User: A lone phenylalanine sits in a lysine-rich loop near the start of my target, an RNA polymerase protein from Bacteroidota, possibly just one domain. I have a helical minibinder for it.

Target: MKQTILFKRKKTVPISEADLIELAKQDHRHFGVLYERYFEQMYRFIFKRLGGNEEVAGDVVQQTFIKAMANLNQYEDRGLPFTAWLYRIAQNEVNMFFRSQKKHYFVEINDRQLAGIVEEATGSTAFSQEDIDQLIAIINNLEETQLDLIELRFFQGMSFREIADIYSISEANAKMRLYRLLEKIKLQWNKTL

Starting binder: MTPLEKEVSKAYDEFLAAANKKLNQILNVDSKKEAKRIKEQLDDIFDSFMLQYGAKADHEIYAEVQEFFANMSLVANRAIKKKQ

Here is the predicted structure of the unmutated complex.
Amino acid sequence: MKQTILFKRKKTVPISEADLIELAKQDHRHFGVLYERYFEQMYRFIFKRLGGNEEVAGDVVQQTFIKAMANLNQYEDRGLPFTAWLYRIAQNEVNMFFRSQKKHYFVEINDRQLAGIVEEATGSTAFSQEDIDQLIAIINNLEETQLDLIELRFFQGMSFREIADIYSISEANAKMRLYRLLEKIKLQWNKTL
Amino acid sequence: MTPLEKEVSKAYDEFLAAANKKLNQILNVDSKKEAKRIKEQLDDIFDSFMLQYGAKADHEIYAEVQEFFANMSLVANRAIKKKQ
């Protein structure tokens, strides 16, 4: 029996993300569709985290997608969105850029973002520039995984559900991890008084 | 339309015609080995378009060619699986 199928320019049929990921795992030529779907989203995420540096953001987003393509076989669909997995890679690339600055990196953040950390850590909404400098010093001495959690919650404004998706943990576990970290920061803050 | 836009639009039409032809050959051969060989020819048609026009095409054409190749590959791979 003879079969005939004809694809035409005006009839786009969206391929499902699951089928596309499976194709791209088998043949990386299909990864370009994933790149096109998520480029702007990842660029905005990275650009914000780099304090608005367009040139560096372009480089970091390219490294993000290179790493995503190279590690695509490690992505497991356990109900975790592909975007959550991409955000984890993007986070790592931003952290690698800051580490390459010989461990003297400062996150360009506004006072409102810092105020959120202080309020959750200490219960206070009033703070001085000396308080801000002290908090920055404490944050800069955190372990990489602790710093990642602070950046996701306070600098990127992610919900606990979004953080949980990135780490493949429960929302309750994500809350618990953050609150333990804030208590550690609070303890360090009080010891310097 | 600019001369480059006309050239890219013609290349897009040629891609679709050639790719559709290879896809239908895959659907109608009995041999899995032959169907896989024809799939490699479909892959080559895509690679040739992307090498020559990937940077020159506007984003709409670029995205459409990639999506057609993905959909054609999905259909082709399923058909190949069923062959002897």

How should I read the effects of binder mutations?

Advisor: Structures and outcomes are all computed, not measured: each effect comes from comparing how a prediction model scores two interfaces. Every round mutates the template, meaning the best design so far.

User: What does Ala70Asp/Met72Val do in helix 3?

Advisor: Neither original residue has dependable contacts, because the model cannot reliably place the starting binder. The variant scores below it. Its placement is also uncertain, so contacts offer no explanation.

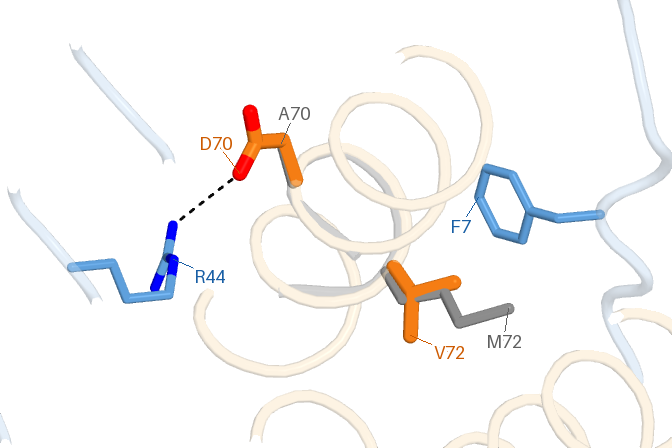
Ala70Asp/Met72Val near target Phe7 and Arg44, with the old binder laid onto the new pose, old side chains gray, new ones orange and target residues blue. Only one of the repeated predictions is pictured each time, with dashes for its possible hydrogen bonds; only those that persist from model to model count as bonds in the text.

User: And Ser9Asp/Asn71Gln, in helices 1 and 3?

Advisor: These also begin without known partners. The pair comes out ahead in the prediction and becomes the template. Asp9 forms a salt bridge with target Arg9, while Gln71 rests against target Phe7 and hydrogen-bonds to the backbone of Val13. Either or both may help anchor the loop.

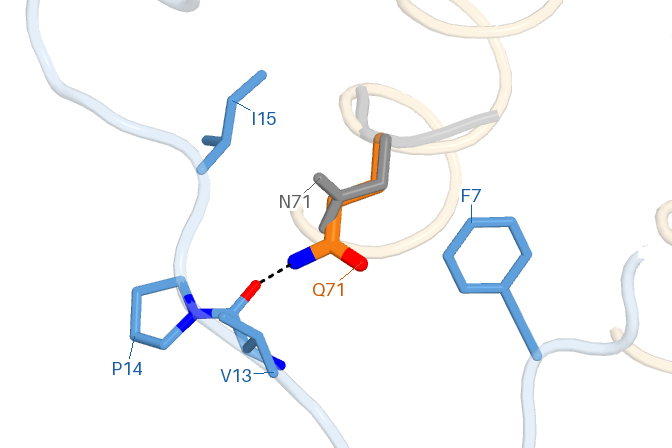
Asn71Gln with target Phe7, Val13, Pro14 and Ile15.

User: What about Ala70Gln alone?

Advisor: Ala70 grazes target Ile15, Leu20, Leu23, His30 and Val33. The mutation is a predicted loss. The binder no longer docks convincingly, probably because a longer, polar side chain fits poorly against this mostly hydrophobic patch.

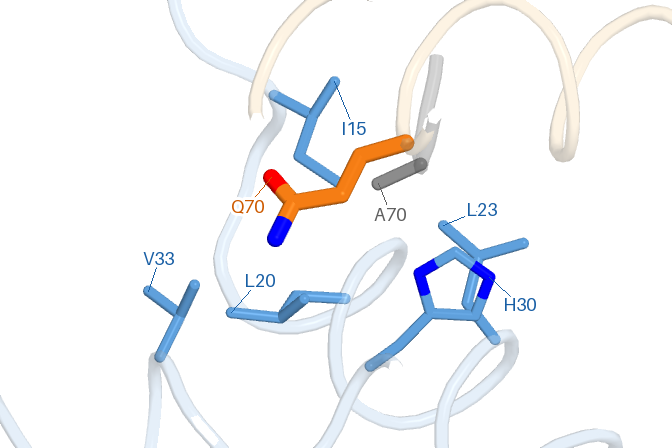
Ala70Gln with target Ile15, Leu20, Leu23, His30 and Val33.

User: How does Ala63Ser/Phe68Ser fare in helix 3?

Advisor: Ala63 has no consistent partner, whereas Phe68 lies against target Phe7, Lys8, Arg9 and Thr12. The variant is superior by the score, and both serines carry forward. Ser63 just brushes target Glu36, and Ser68 target Thr12. Binder Asp9 gains a backbone hydrogen bond with target Arg9, Glu60 pairs with target Lys10, and Gln71 reaches target Thr12, though Asp43 loses its salt bridge to target Arg29. Removing the ring may let the loop settle closer, but neither mutation is tested alone.

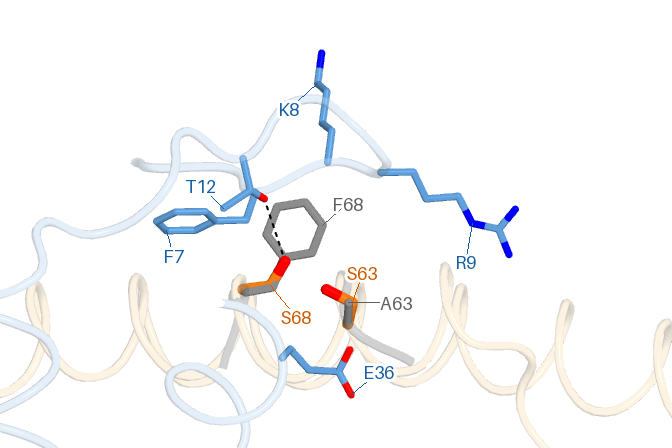
Ala63Ser/Phe68Ser with target Phe7, Lys8, Arg9, Thr12 and Glu36.

User: What happens with Asn28Tyr/Ala70Tyr?

Advisor: Asn28, in helix 1, touches target Lys2 and hydrogen-bonds to the Gln3 backbone; Ala70 faces its hydrophobic patch. This is expected to be a much weaker binder. No reliable pose remains. Crowding at position 70 is plausible, although Tyr28 may contribute.

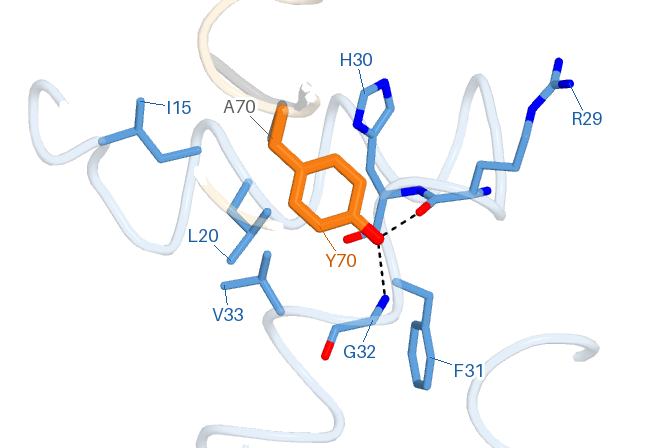
Ala70Tyr with target Ile15, Leu20, Arg29, His30, Phe31, Gly32 and Val33.

User: And Glu67Asn/Val75Ile, in helix 3?

Advisor: Glu67 contacts target Pro14, hydrogen-bonds to the Ile15 backbone and pairs with Arg37. Val75 skims target Ile5 and Phe7. The score is about level, so the template stays. Asn67 only grazes target Thr12 and Val33, and binder Leu74 leaves target Ile15. However, Ile75 sits more firmly on target Ile5 and Phe7, Gln66 meets target Val33, and Asp43 regains its salt bridge. Gains and losses may cancel.

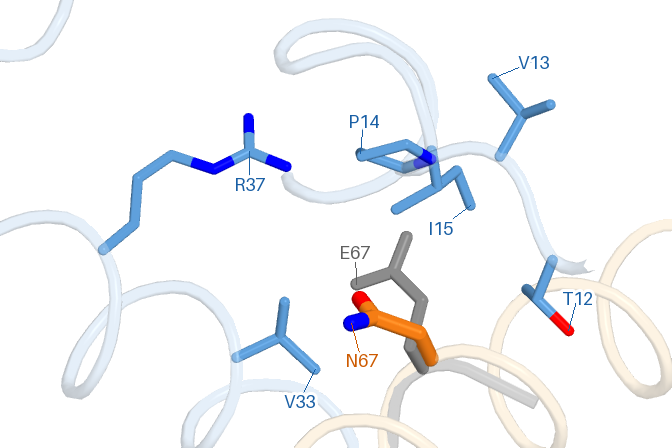
Glu67Asn with target Thr12, Val13, Pro14, Ile15, Val33 and Arg37.

User: What does Ala70His/Met72Ile do?

Advisor: Ala70 lightly touches the same patch, and Met72 leans on target Phe7. The pair scores far below the template. The model cannot settle on a placement; histidine may be too bulky, or branched isoleucine may suit Phe7 less than flexible methionine does.

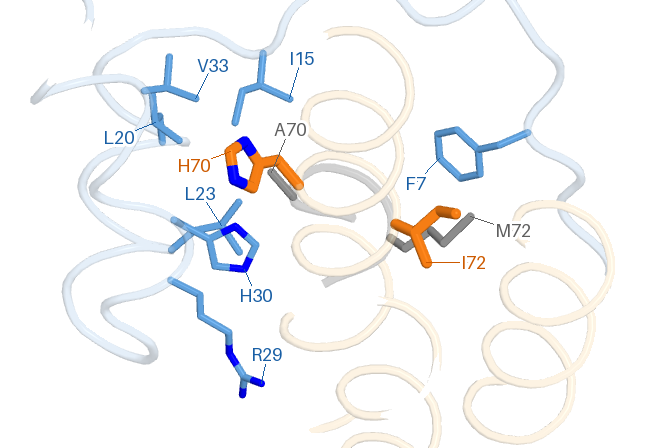
Ala70His/Met72Ile with target Phe7, Ile15, Leu20, Leu23, Arg29, His30 and Val33.

User: How about Gln71Trp?

Advisor: Gln71 contacts target Phe7, Thr12 and Ile15 and hydrogen-bonds to the Val13 backbone. The prediction is essentially unchanged, and glutamine stays. Tryptophan covers target Ile5, Phe7, Val13 and Ile15 without that bond, while neighboring contacts reshuffle. Hydrophobic surface apparently compensates for the polar interaction.

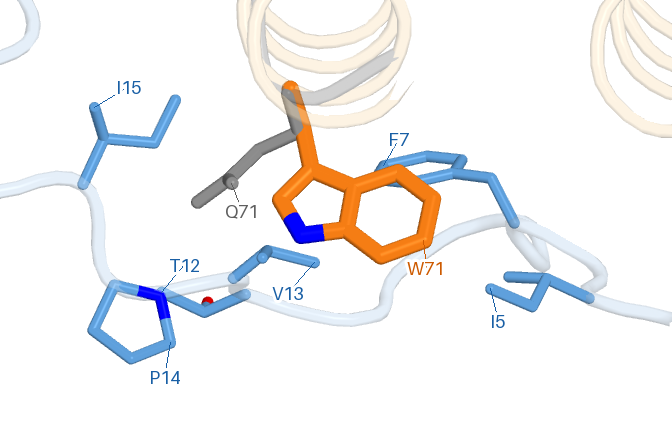
Gln71Trp with target Ile5, Phe7, Thr12, Val13, Pro14 and Ile15.

User: What comes of Gln66Ile?

Advisor: Gln66, in helix 3, rests on target Gly32. The mutation brings a large predicted gain and joins the template. Ile66 nestles against target Val33 and Glu36, and binder Asp43 recovers its salt bridge with target Arg29. That bridge also returned with Glu67Asn/Val75Ile without a net gain, so the likelier reason is a compact hydrophobic side chain fitting the target helix.

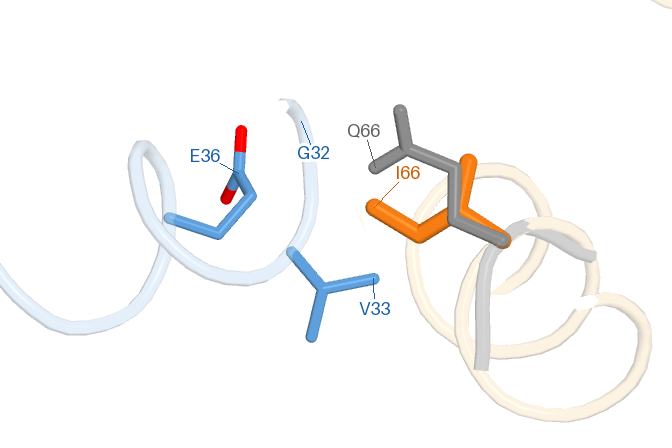
Gln66Ile with target Gly32, Val33 and Glu36.

User: And Asn20Tyr/Ala70Met?

Advisor: Asn20, in helix 1, lies against target Leu6 and Phe7 and hydrogen-bonds to the Phe7 backbone. Ala70 skims target Ile15, Leu23, His30 and Val33. The variant falls far behind in the prediction. Docking becomes uncertain, perhaps from losing the amide's bond, overfilling position 70, or both.

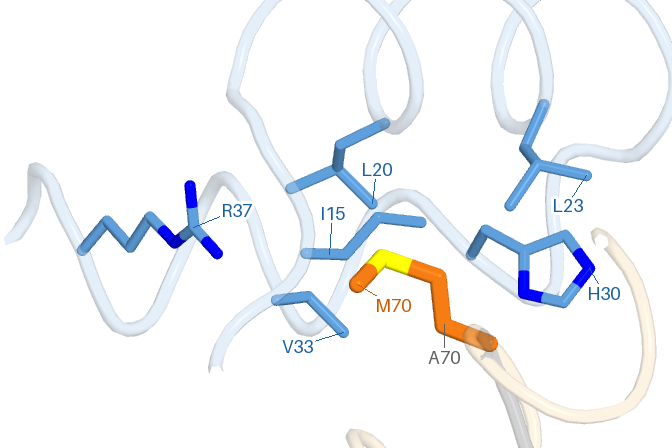
Ala70Met, laid onto the earlier design's pose, with target Ile15, Leu20, Leu23, His30, Val33 and Arg37.

User: What about Asn24Thr/Leu74Glu?

Advisor: Asn24, in helix 1, touches target Thr4 and hydrogen-bonds to the Ile5 backbone. Leu74, in helix 3, meets target Ile15 and Asp19. The result is far inferior by the score. It has no dependable pose. Threonine may not reach the backbone, and glutamate would put negative charge beside target Asp19.

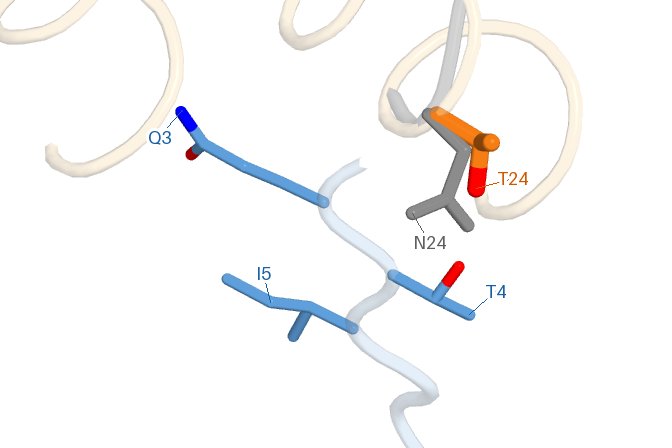
Asn24Thr, laid onto the earlier design's pose, with target Gln3, Thr4 and Ile5.

User: How does Glu60Leu/Ile66Tyr compare?

Advisor: Glu60, in helix 3, pairs with target Lys10, and Ile66 sits on target Val33 and Glu36. A large predicted loss follows. Leu60 finds no consistent partner, while Tyr66 shifts to target Gly32 and Val33. The missing salt bridge and an ill-fitting ring are both candidate causes.

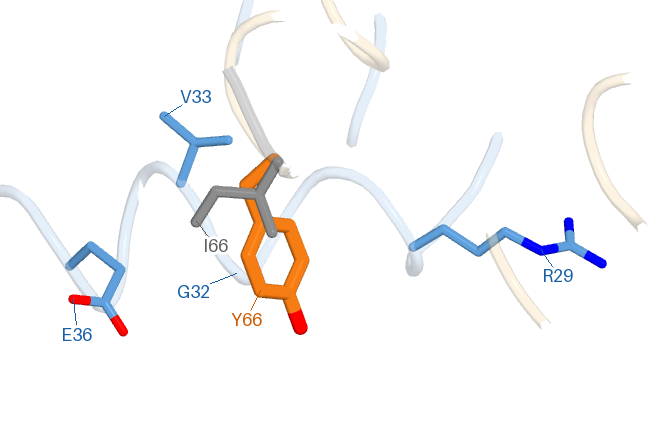
Ile66Tyr with target Arg29, Gly32, Val33 and Glu36.

User: And Asn28Glu?

Advisor: Asn28 still contacts target Lys2 and the Gln3 backbone. The variant scores about the same and is not kept. Glu28 only brushes Lys2, the hydrogen bond goes, and binder Leu27 slips off target Gln3. These contacts at the target's tip seem to contribute little.

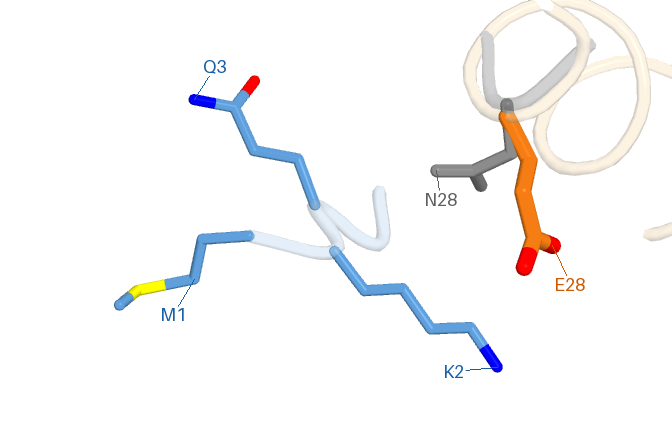
Asn28Glu with target Met1, Lys2 and Gln3.

User: What does Gln71Asn do now?

Advisor: Gln71 touches target Phe7, Thr12 and Ile15 and bonds to the Val13 backbone. Restoring asparagine is a predicted tie, leaving the template unchanged. The shorter amide keeps the Phe7 contact and the hydrogen bond, and binder Ser68 and Ala70 pick up target Thr12 and Ile15, respectively. This hints that Asp9 drove the earlier Ser9Asp/Asn71Gln gain, though the surrounding design has since changed.

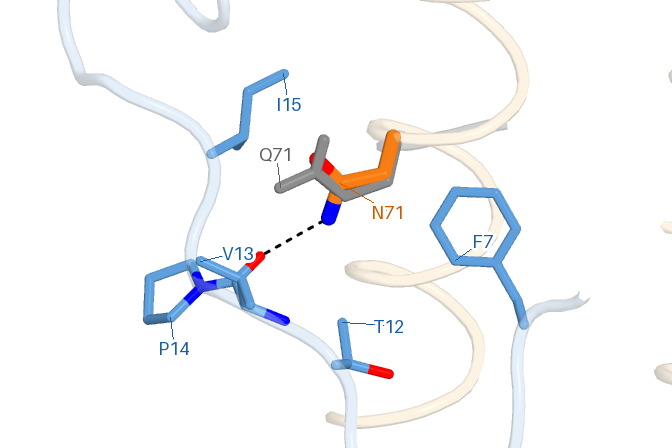
Gln71Asn with target Phe7, Thr12, Val13, Pro14 and Ile15.

User: What happens with Leu23Tyr/Leu74Tyr?

Advisor: Binder Leu23, in helix 1, presses on target Phe7, and Leu74 on target Ile15 and Asp19. The prediction puts this pair far behind. The binding mode is no longer clear, possibly because one or both rings outgrow the space the leucines fill.

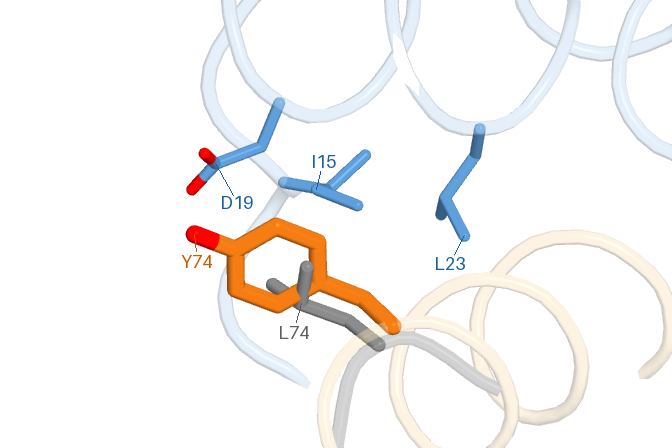
Leu74Tyr, laid onto the earlier design's pose, with target Ile15, Asp19 and Leu23.

User: How about Asp47Glu/Ala70His?

Advisor: Asp47, in helix 2, lies against target Arg29 in a salt bridge, and Ala70 grazes its usual patch. Binding is expected to be much weaker. The model loses a clear placement. Since glutamate preserves the charge, histidine's bulk is the likelier cause, though the pair cannot prove it.

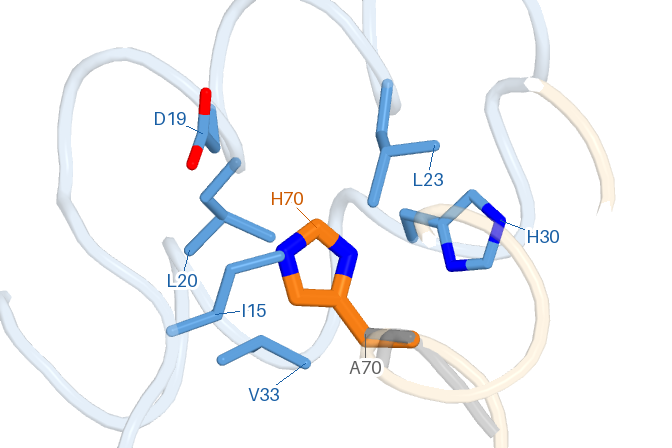
Ala70His, laid onto the earlier design's pose, with target Ile15, Asp19, Leu20, Leu23, His30 and Val33.

User: And Tyr12Ser?

Advisor: Tyr12, in helix 1, lies against target Arg9. The mutant scores far below the template. Ser12 hydrogen-bonds to that arginine and binder Glu64 pairs with it, but Asp9 loses its backbone hydrogen bond, and Leu74 moves from target Ile15 to target Leu23. An aromatic face can support arginine through cation–π and surface contact, which the new polar bonds apparently cannot replace.

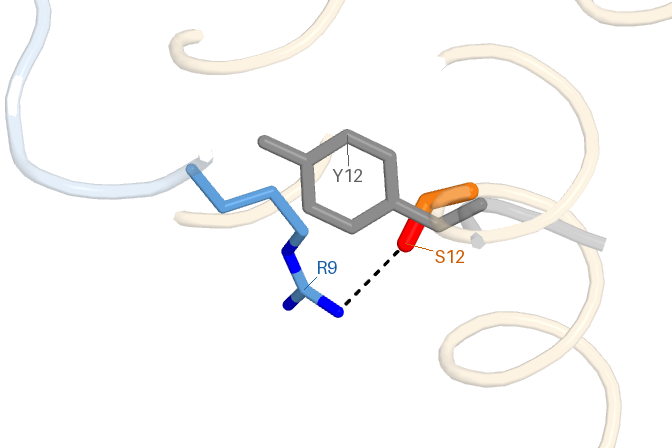
Tyr12Ser with target Arg9.

User: Which design is best overall?

Advisor: The template carrying Ser9Asp/Ala63Ser/Gln66Ile/Phe68Ser/Asn71Gln scores far above the start and has a confidently predicted interface.

Final binder: MTPLEKEVDKAYDEFLAAANKKLNQILNVDSKKEAKRIKEQLDDIFDSFMLQYGAKADHEIYSEVIESFAQMSLVANRAIKKKQ

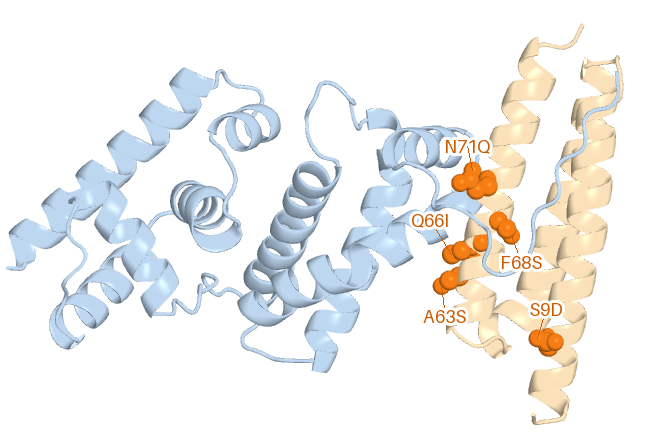
The final complex, with the target pale blue, the binder pale orange and side chains that differ from the start as orange spheres.

User: What does this target want from a binder?

Advisor: The predictions favor gripping its N-terminal loop and the neighboring helices together. Target Arg9 is held by the binder's aromatic Tyr12 and acidic Asp9 and Asp13. Target Phe7 meets the binder's hydrophobic Leu23 and Met72, while the amides of Asn20 and Asn24 bond to the loop's backbone. Binder acids at 43 and 47 pair with target Arg29, and Glu60 with target Lys10, although these bridges are not tested in isolation.

Against the target helices, the predictions favor compact, hydrophobic isoleucine at binder position 66, leucine at 74 and tiny alanine at 70. Serines at 63 and 68 are favored as a pair. Position 71 tolerates either amide or tryptophan, and 28 accepts glutamate.

Avoid enlarging Ala70, since every variant doing so scores lower, and avoid trading Tyr12's ring for a small polar group. Tyrosine at binder positions 20, 23, 28, 66 or 74 and an acid facing target Asp19 also look unfavorable, though that evidence comes only from paired mutations.